A protein surface that mixes charge with grease poses an awkward chemical problem. Burying a hydrophobic side chain is favorable, but covering the polar group next to it strips away water whose hydrogen bonds need replacing. The site considered here, on a UPF0033 domain-containing protein from Colwelliaceae, had just that mixture: lysine and acidic residues interspersed with isoleucine, leucine and tyrosine along a strand near the start of the chain, with a helix close by.

The target sequence was: MQKILEYDARLDKCPQVLVNTKLLLKQLNCGEQLTLLLSDPGSKQDIPRLLNKLSISFTQKSIAAHAIEIVIIKE

The starting binder was a 121-residue nanobody: QVQLQESGGGLVQAGGSLRLSCTYSGQVSLIDSVGWFRQAPGKERETVATIDFYSGSTQYADAVKGRFTISRDNAKDTVYLEMNSLKPEDTAVYYCASRSELAPGISEYNWGQGTQVTVSS

Structure prediction before any mutation:
């Protein structure tokens, strides 16, 4: 019933994180979820900025001292 | 895509047993692992048990170790969760999900609809 894509980007840095996130967002269908795990300081700043510019709703929470989880459900 | 269907949930007395089944279909060759997850009212979904399709390795949440067993019947495209010594705390909706690694760090999860397990005291 539900497809969820997860990109564990905790070992990746921008711009790769940004590029992969854009590609994955384009692959989502309505109602599907993308979950991102981010540790890179650049990615933690750039990804929310991108989502806000695209008017894409998301939630965010800390999952470790230096890592966050971002959840996007395609509207 | 991969489709999954759970069955076998129900009402059982504390101390009892149930076996849940998860039948998977579609692009089955893409599945790397299957897991059972559960969500009780007001709680986050949690991992219960997983089985890796390549190695056969299993993992269990501490709360279910020794009581639950995950297994796979490859001929029937089915993963089972044998639940023994059930406790009221095990009451939840149980979901099966497949995981397919599409690229390094990128996974696709496909979720079933869930099956209710209720353990009465």
């Amino acid at each position: 019933m539900q497809k969820i894509l997860e990109y564990d980007a905790r070992l990746d840095k921008c711009p790769q994180v940004l590029v992969n996130t854009k590609l994955l967002l384009k692959q989502l269908n309505c109602g599907e979820q993308l979950t991102l795990l981010l540790s890179d300081p650049g990615s933690k700043q750039d990804i929310p900025r991108l989502l806000n510019k695209l008017s894409i709703s998301f939630t965010q929470k800390s999952i470790a001292a230096h890592a966050i989880e971002i959840v996007i459900i395609k509207e | 895509q991969v489709q999954l269907q759970e069955s076998g949930g129900g009402l059982v007395q504390a101390g009892g047993s149930l076996r849940l089944s998860c039948t998977y279909s579609g692009q089955v060759s893409l599945i790397d692992s299957v897991g059972w997850f559960r969500q009780a009212p007001g709680k986050e979904r949690e991992t219960v048990a997983t089985i890796d399709f390549y190695s056969g390795s299993t993992q269990y949440a501490d709360a279910v170790k020794g009581r639950f067993t995950i297994s796979r019947d490859n001929a029937k495209d089915t993963v089972y969760l044998e639940m023994n010594s059930l406790k009221p705390e095990d009451t939840a909706v149980y979901y099966c999900a497949s995981r397919s690694e599409l690229a390094p760090g990128i996974s696709e999860y496909n979720w079933g609809q869930g099956t209710q397990v209720t353990v009465s005291s």

Nothing here was measured: the structures were predicted, and every effect on binding came from a model's assessment of the interface. Residues are numbered sequentially along each chain, without an antibody numbering scheme. A script chose the substitutions, always applying them to the best design so far. At first that was the starting nanobody, which the model could not place on the target with confidence.

The first variant was G105N, in the nanobody's third binding loop, CDR3. With no settled pose, the glycine had no known partner. The result was a predicted loss, and the complex remained uncertain. Asparagine adds a polar amide and restricts the backbone, but there were no dependable contacts to show whether either mattered.

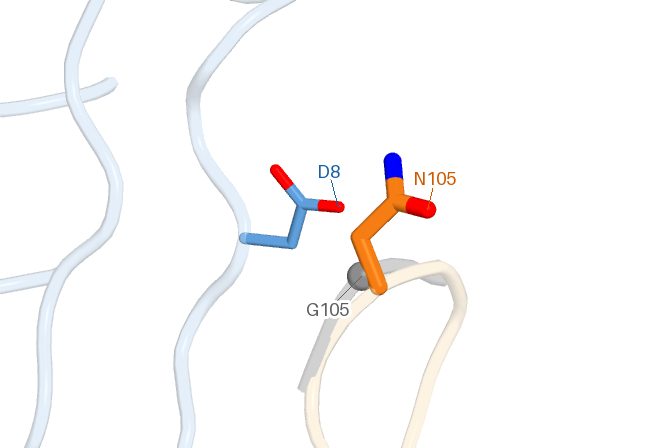
The binder's G105N is shown near target D8, with the old side chain gray, the new one orange and target residues blue. Here and below, any dashes link polar atoms that lie close in one sampled model; the text counts only contacts that most of the models share.

Next, V28T in CDR1 was combined with S100D and E108L in CDR3, making one position more polar and shifting a negative charge along CDR3. None of the old residues had an established contact. This variant ranked worse. It too lacked a reliable pose, and the three effects could not be separated.

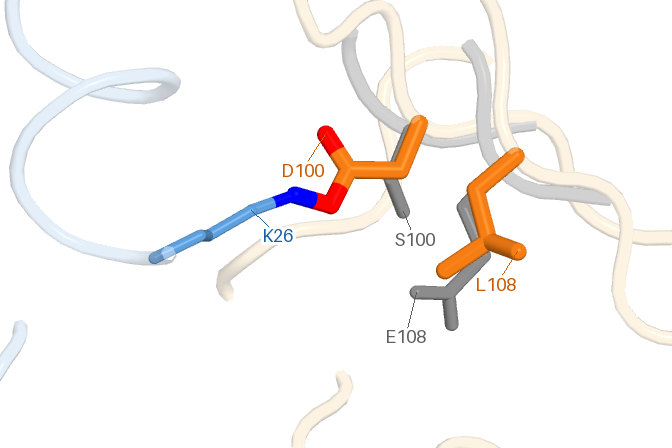
E108L and S100D appear with target K26, with the old binder overlaid on the new pose.

I106L, S107A and Y109L reshaped one hydrophobic side chain and removed two hydroxyl groups, in a part of CDR3 whose partners were still unknown. The combination gave a predicted loss. Making the loop greasier in this way produced no convincing placement.

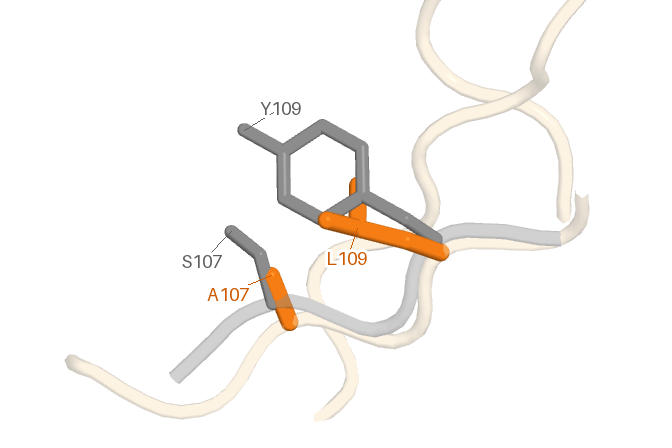
Y109L and S107A are shown with the old binder laid over the new pose.

The same three positions, still without defined contacts, then received I106F, S107F and Y109D, which set two aromatic rings side by side and put an acid in place of tyrosine. The design ranked worse. Rings can bury a lot of surface, but the model found no definite home for these.

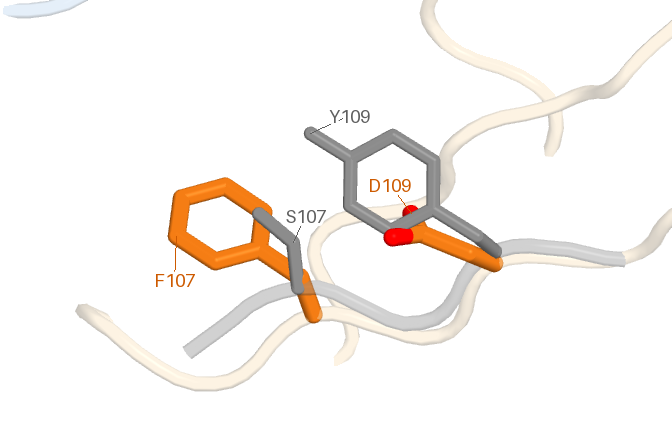
This view shows Y109D and S107F, with the old binder superimposed on the new pose.

Y109W alone exchanged the tyrosine, which had no assigned partner, for the larger tryptophan. A predicted loss followed. The pose stayed unresolved, leaving no structural explanation.

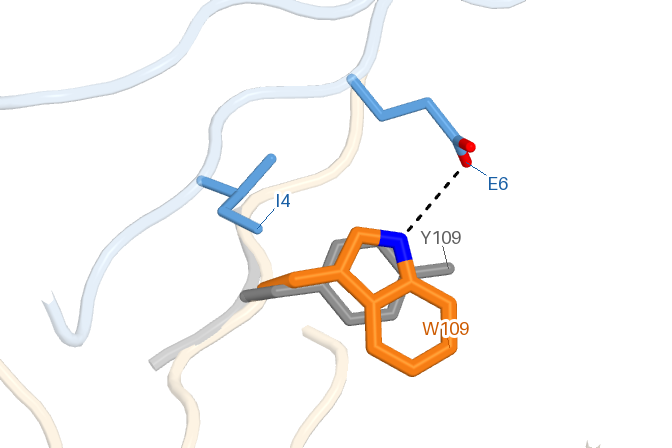
Y109W is drawn beside target I4 and E6.

S107A removed just the hydroxyl from a serine with no known contact. The ranking was essentially unchanged, and the starting design was kept. Since neither version docked convincingly, this said little about what the position would need within an interface.

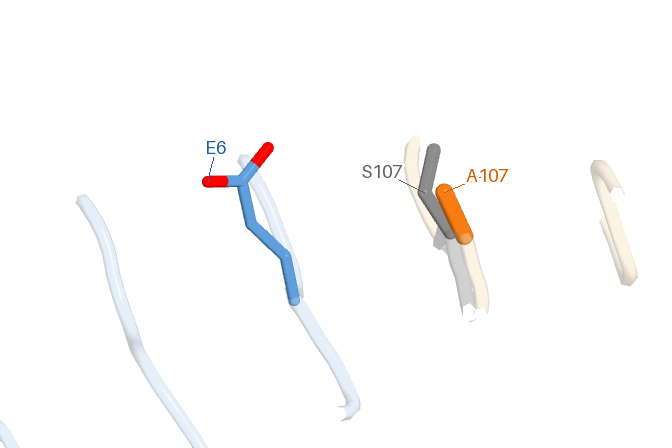
S107A is shown with target E6.

Another variant joined L102V, I106L and Y109W, altering the size or branching of three CDR3 residues whose surroundings were undetermined. It ranked worse than the start. No trustworthy contacts emerged to explain why.

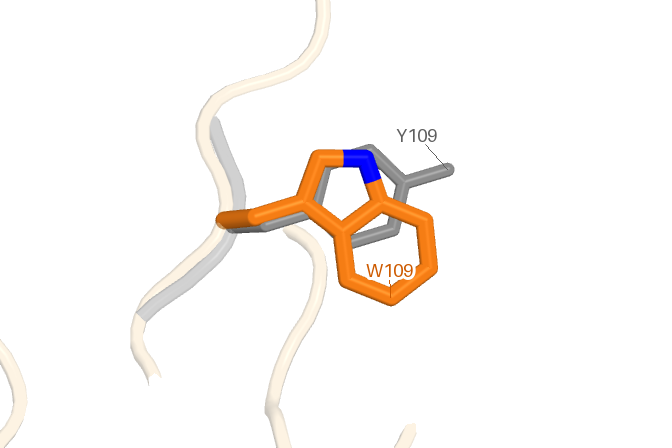
Y109W is shown with the old binder overlaid on the variant's pose.

G105R, I106V and S107Q placed a positive charge, a smaller hydrophobe and an amide in a row, again replacing residues with no established partners. The outcome was a predicted loss. Arginine can pair with acidic side chains like those on this target, but no well-defined complex formed.

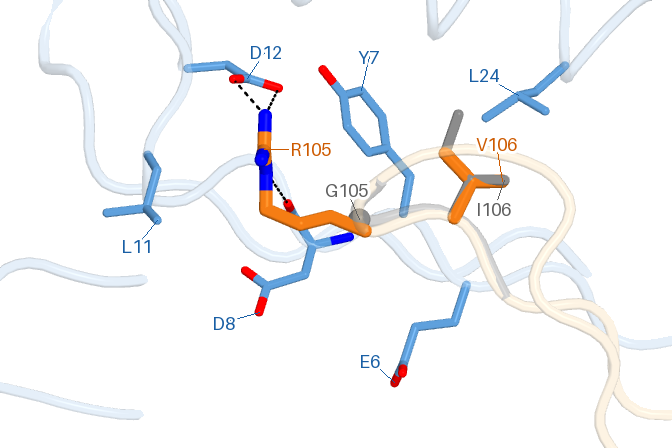
G105R and I106V appear among target E6, Y7, D8, L11, D12 and L24.

I106L and Y109W then returned alongside N110S, which shortened a polar residue at the end of CDR3. The old contacts were as uncertain as before. This set also ranked worse, with the nanobody still lacking a clear position on the target.

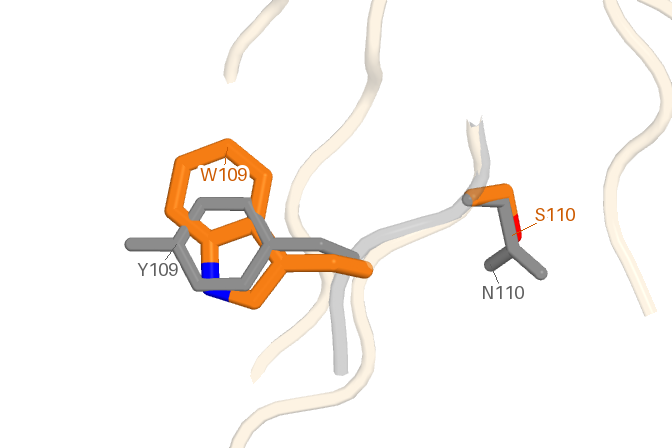
Y109W and N110S are drawn with the old binder placed on the new pose.

L30R turned a CDR1 leucine with no known target contact into a long, positively charged arginine. It brought a large predicted gain and became the best design so far. Yet R30 made no consistent contact with the target. The interface that could now be read lay along CDR3, where the backbones of binder G105, S107 and Y109 hydrogen-bonded to those of target D8, E6 and I4, respectively. That every-other-residue pattern is typical of neighboring strands in a β-sheet. Arginine may have influenced how the loops were presented, or favored a solvent-facing position for CDR1, but the contacts did not explain the gain.

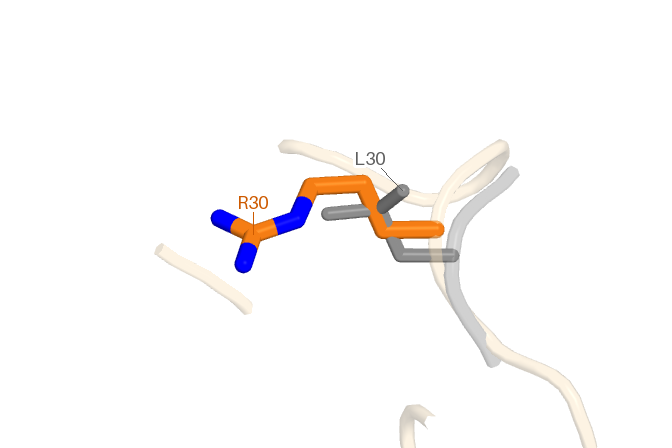
The close-up shows L30R, with no target residue near enough to be drawn.

With R30 carried forward, the next variant added I106L, E108L and Y109N. Binder I106 had rested against target Y7 and the helix residue L24, while E108 lay against K3 and L5. Y109 had touched E6 in addition to its backbone bond with I4. The variant ranked far worse, and the defined pose disappeared. Plausibly, it disturbed too much of the packing around the paired strands, and removing a glutamate beside the target's lysine may have added to the cost. No single substitution could be blamed.

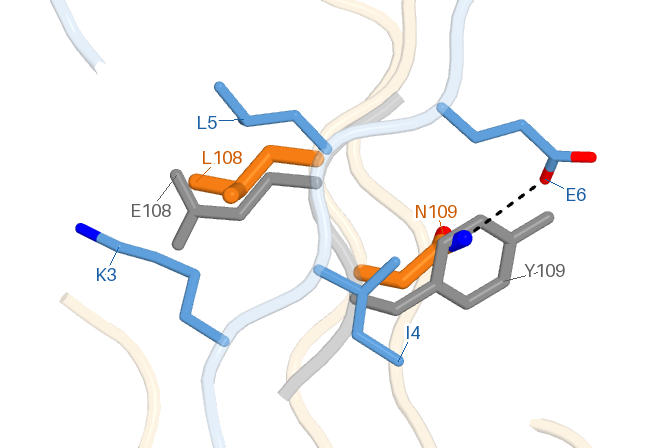
Y109N and E108L are shown along target K3, I4, L5 and E6.

G105H, Y109E and N110E were also tried on the R30 design. Binder G105 had supplied the backbone bond to target D8, Y109 had engaged I4 and E6, and N110 had only grazed Q2 and K3. The predicted loss was large, and the model could no longer place the binder reliably. A glutamate at 109 would have put negative charge next to target E6, so repulsion was one possible cause, though the other substitutions could have contributed.

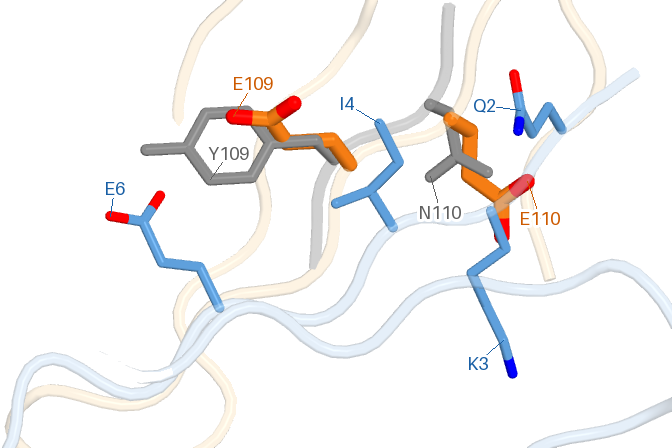
Y109E and N110E appear with target Q2, K3, I4 and E6.

G105S added a small hydroxyl-bearing side chain where glycine had met target D8 through backbone alone. This variant ranked far worse and lost the pose. The loop may have relied on glycine's flexibility or lack of bulk, with serine offering too little in return.

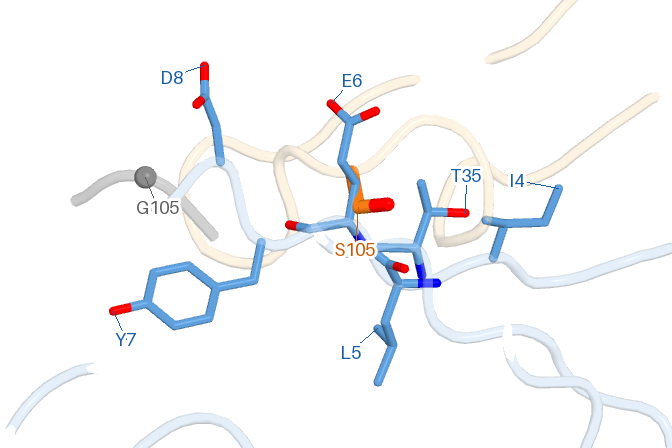
G105S is overlaid on the earlier design's pose, beside target I4 through D8 and T35.

The following variant combined G105N, S107T and Y109W, at the three binder positions whose backbones had bonded to target D8, E6 and I4, with the tyrosine also leaning on E6. It yielded a predicted gain and became the best design so far, carrying all three forward with R30. The backbone pairing survived at each position. N105 also packed against target Y7 and D8, and gained hydrogen bonds to the D8 backbone and to D12. W109 kept the packing on E6 and added a hydrogen bond to it, while T107 made the same contact as serine.

The chemistry suggested why. Asparagine's amide and tryptophan's ring NH are both donors suited to an acidic surface, and threonine favors strand conformations. The credit belonged to the group, however. G105N and Y109W had each ranked worse alone in the starting nanobody, so their value may have depended on R30 or on the accompanying substitutions.

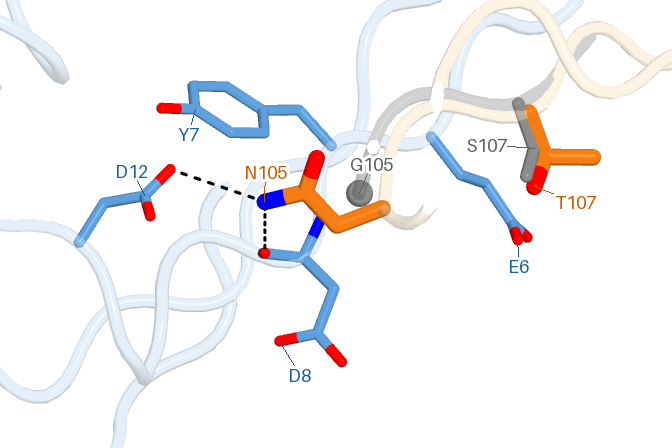
G105N and S107T are shown against target E6, Y7, D8 and D12.

On that design, I106M replaced the branched side chain nestled against target Y7 and L24 with a longer, more flexible one. A large predicted loss resulted, and no dependable pose remained. Hydrophobicity alone was apparently insufficient. Isoleucine's branch next to the backbone probably both supported the strand and fitted this patch.

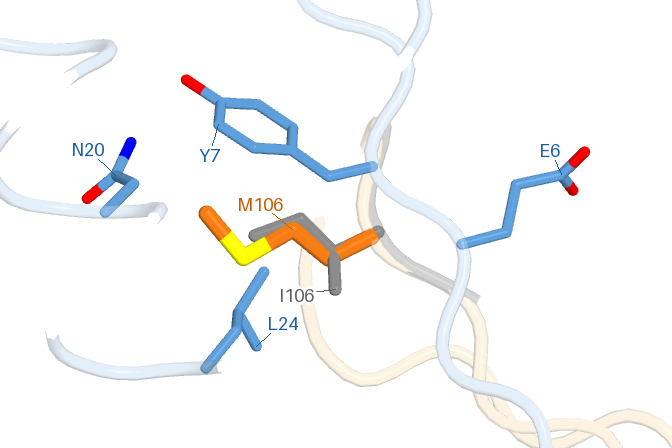
I106M is drawn with target E6, Y7, N20 and L24.

N105L substituted a nonpolar side chain of similar size for the asparagine that had packed on target Y7 and D8 and hydrogen-bonded to D8 and D12. The variant ranked far worse, with the binder's placement uncertain again. Leucine's side chain cannot donate hydrogen bonds, and it would have put grease against polar groups. Taken with the serine result, this suggested that a side chain here needed both polarity and the right reach to offset giving up glycine.

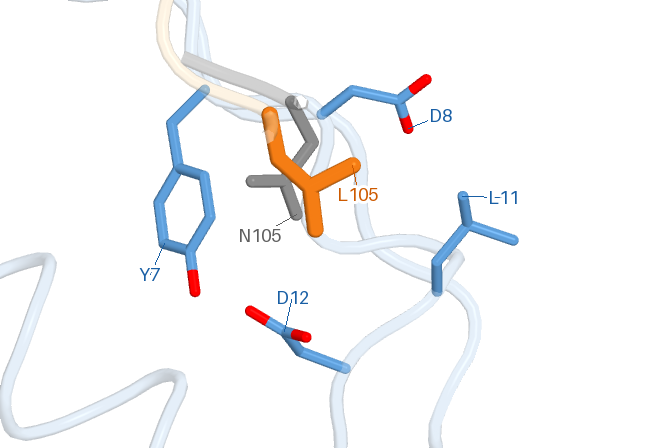
N105L appears near target Y7, D8, L11 and D12.

The best design overall carried L30R, G105N, S107T and Y109W: QVQLQESGGGLVQAGGSLRLSCTYSGQVSRIDSVGWFRQAPGKERETVATIDFYSGSTQYADAVKGRFTISRDNAKDTVYLEMNSLKPEDTAVYYCASRSELAPNITEWNWGQGTQVTVSS

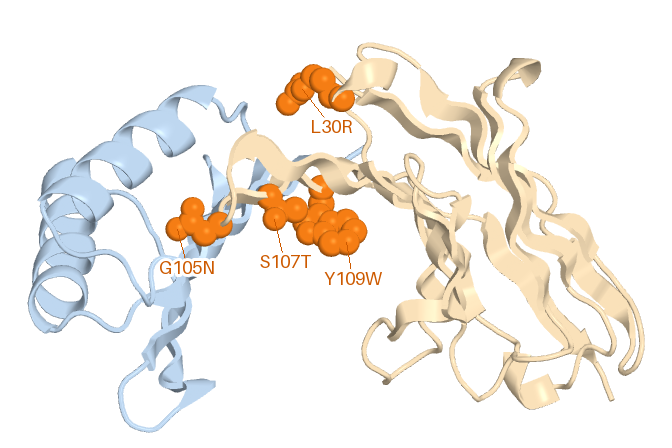
The whole final complex is shown with the target pale blue, the binder pale orange and the side chains that differ from the start as orange spheres.

This design ranked far better than the start, although its predicted interface was only moderately confident. The nanobody's framework extended the CDR3 contacts: binder W111 paired with the backbone of target Q2 and packed on I4, and binder Q3 lay against target M1.

For this target, the predictions favored a binder that laid a strand alongside the target's own, with binder positions 105, 107, 109 and 111 bonding to the backbones of D8, E6, I4 and Q2. The preferred side chains were asparagine at 105 to reach D8 and D12, isoleucine at 106 against Y7 and L24, and tryptophan at 109 to cover and hydrogen-bond to E6. Threonine at 107 and glutamate at 108, beside K3 and L5, completed the strand, though their individual contributions were not isolated. Arginine at 30 was strongly favored despite having no lasting target contact. The predictions argued against serine or leucine at 105, methionine at 106 and, less certainly because they came in combinations, asparagine or glutamate in place of the ring at 109.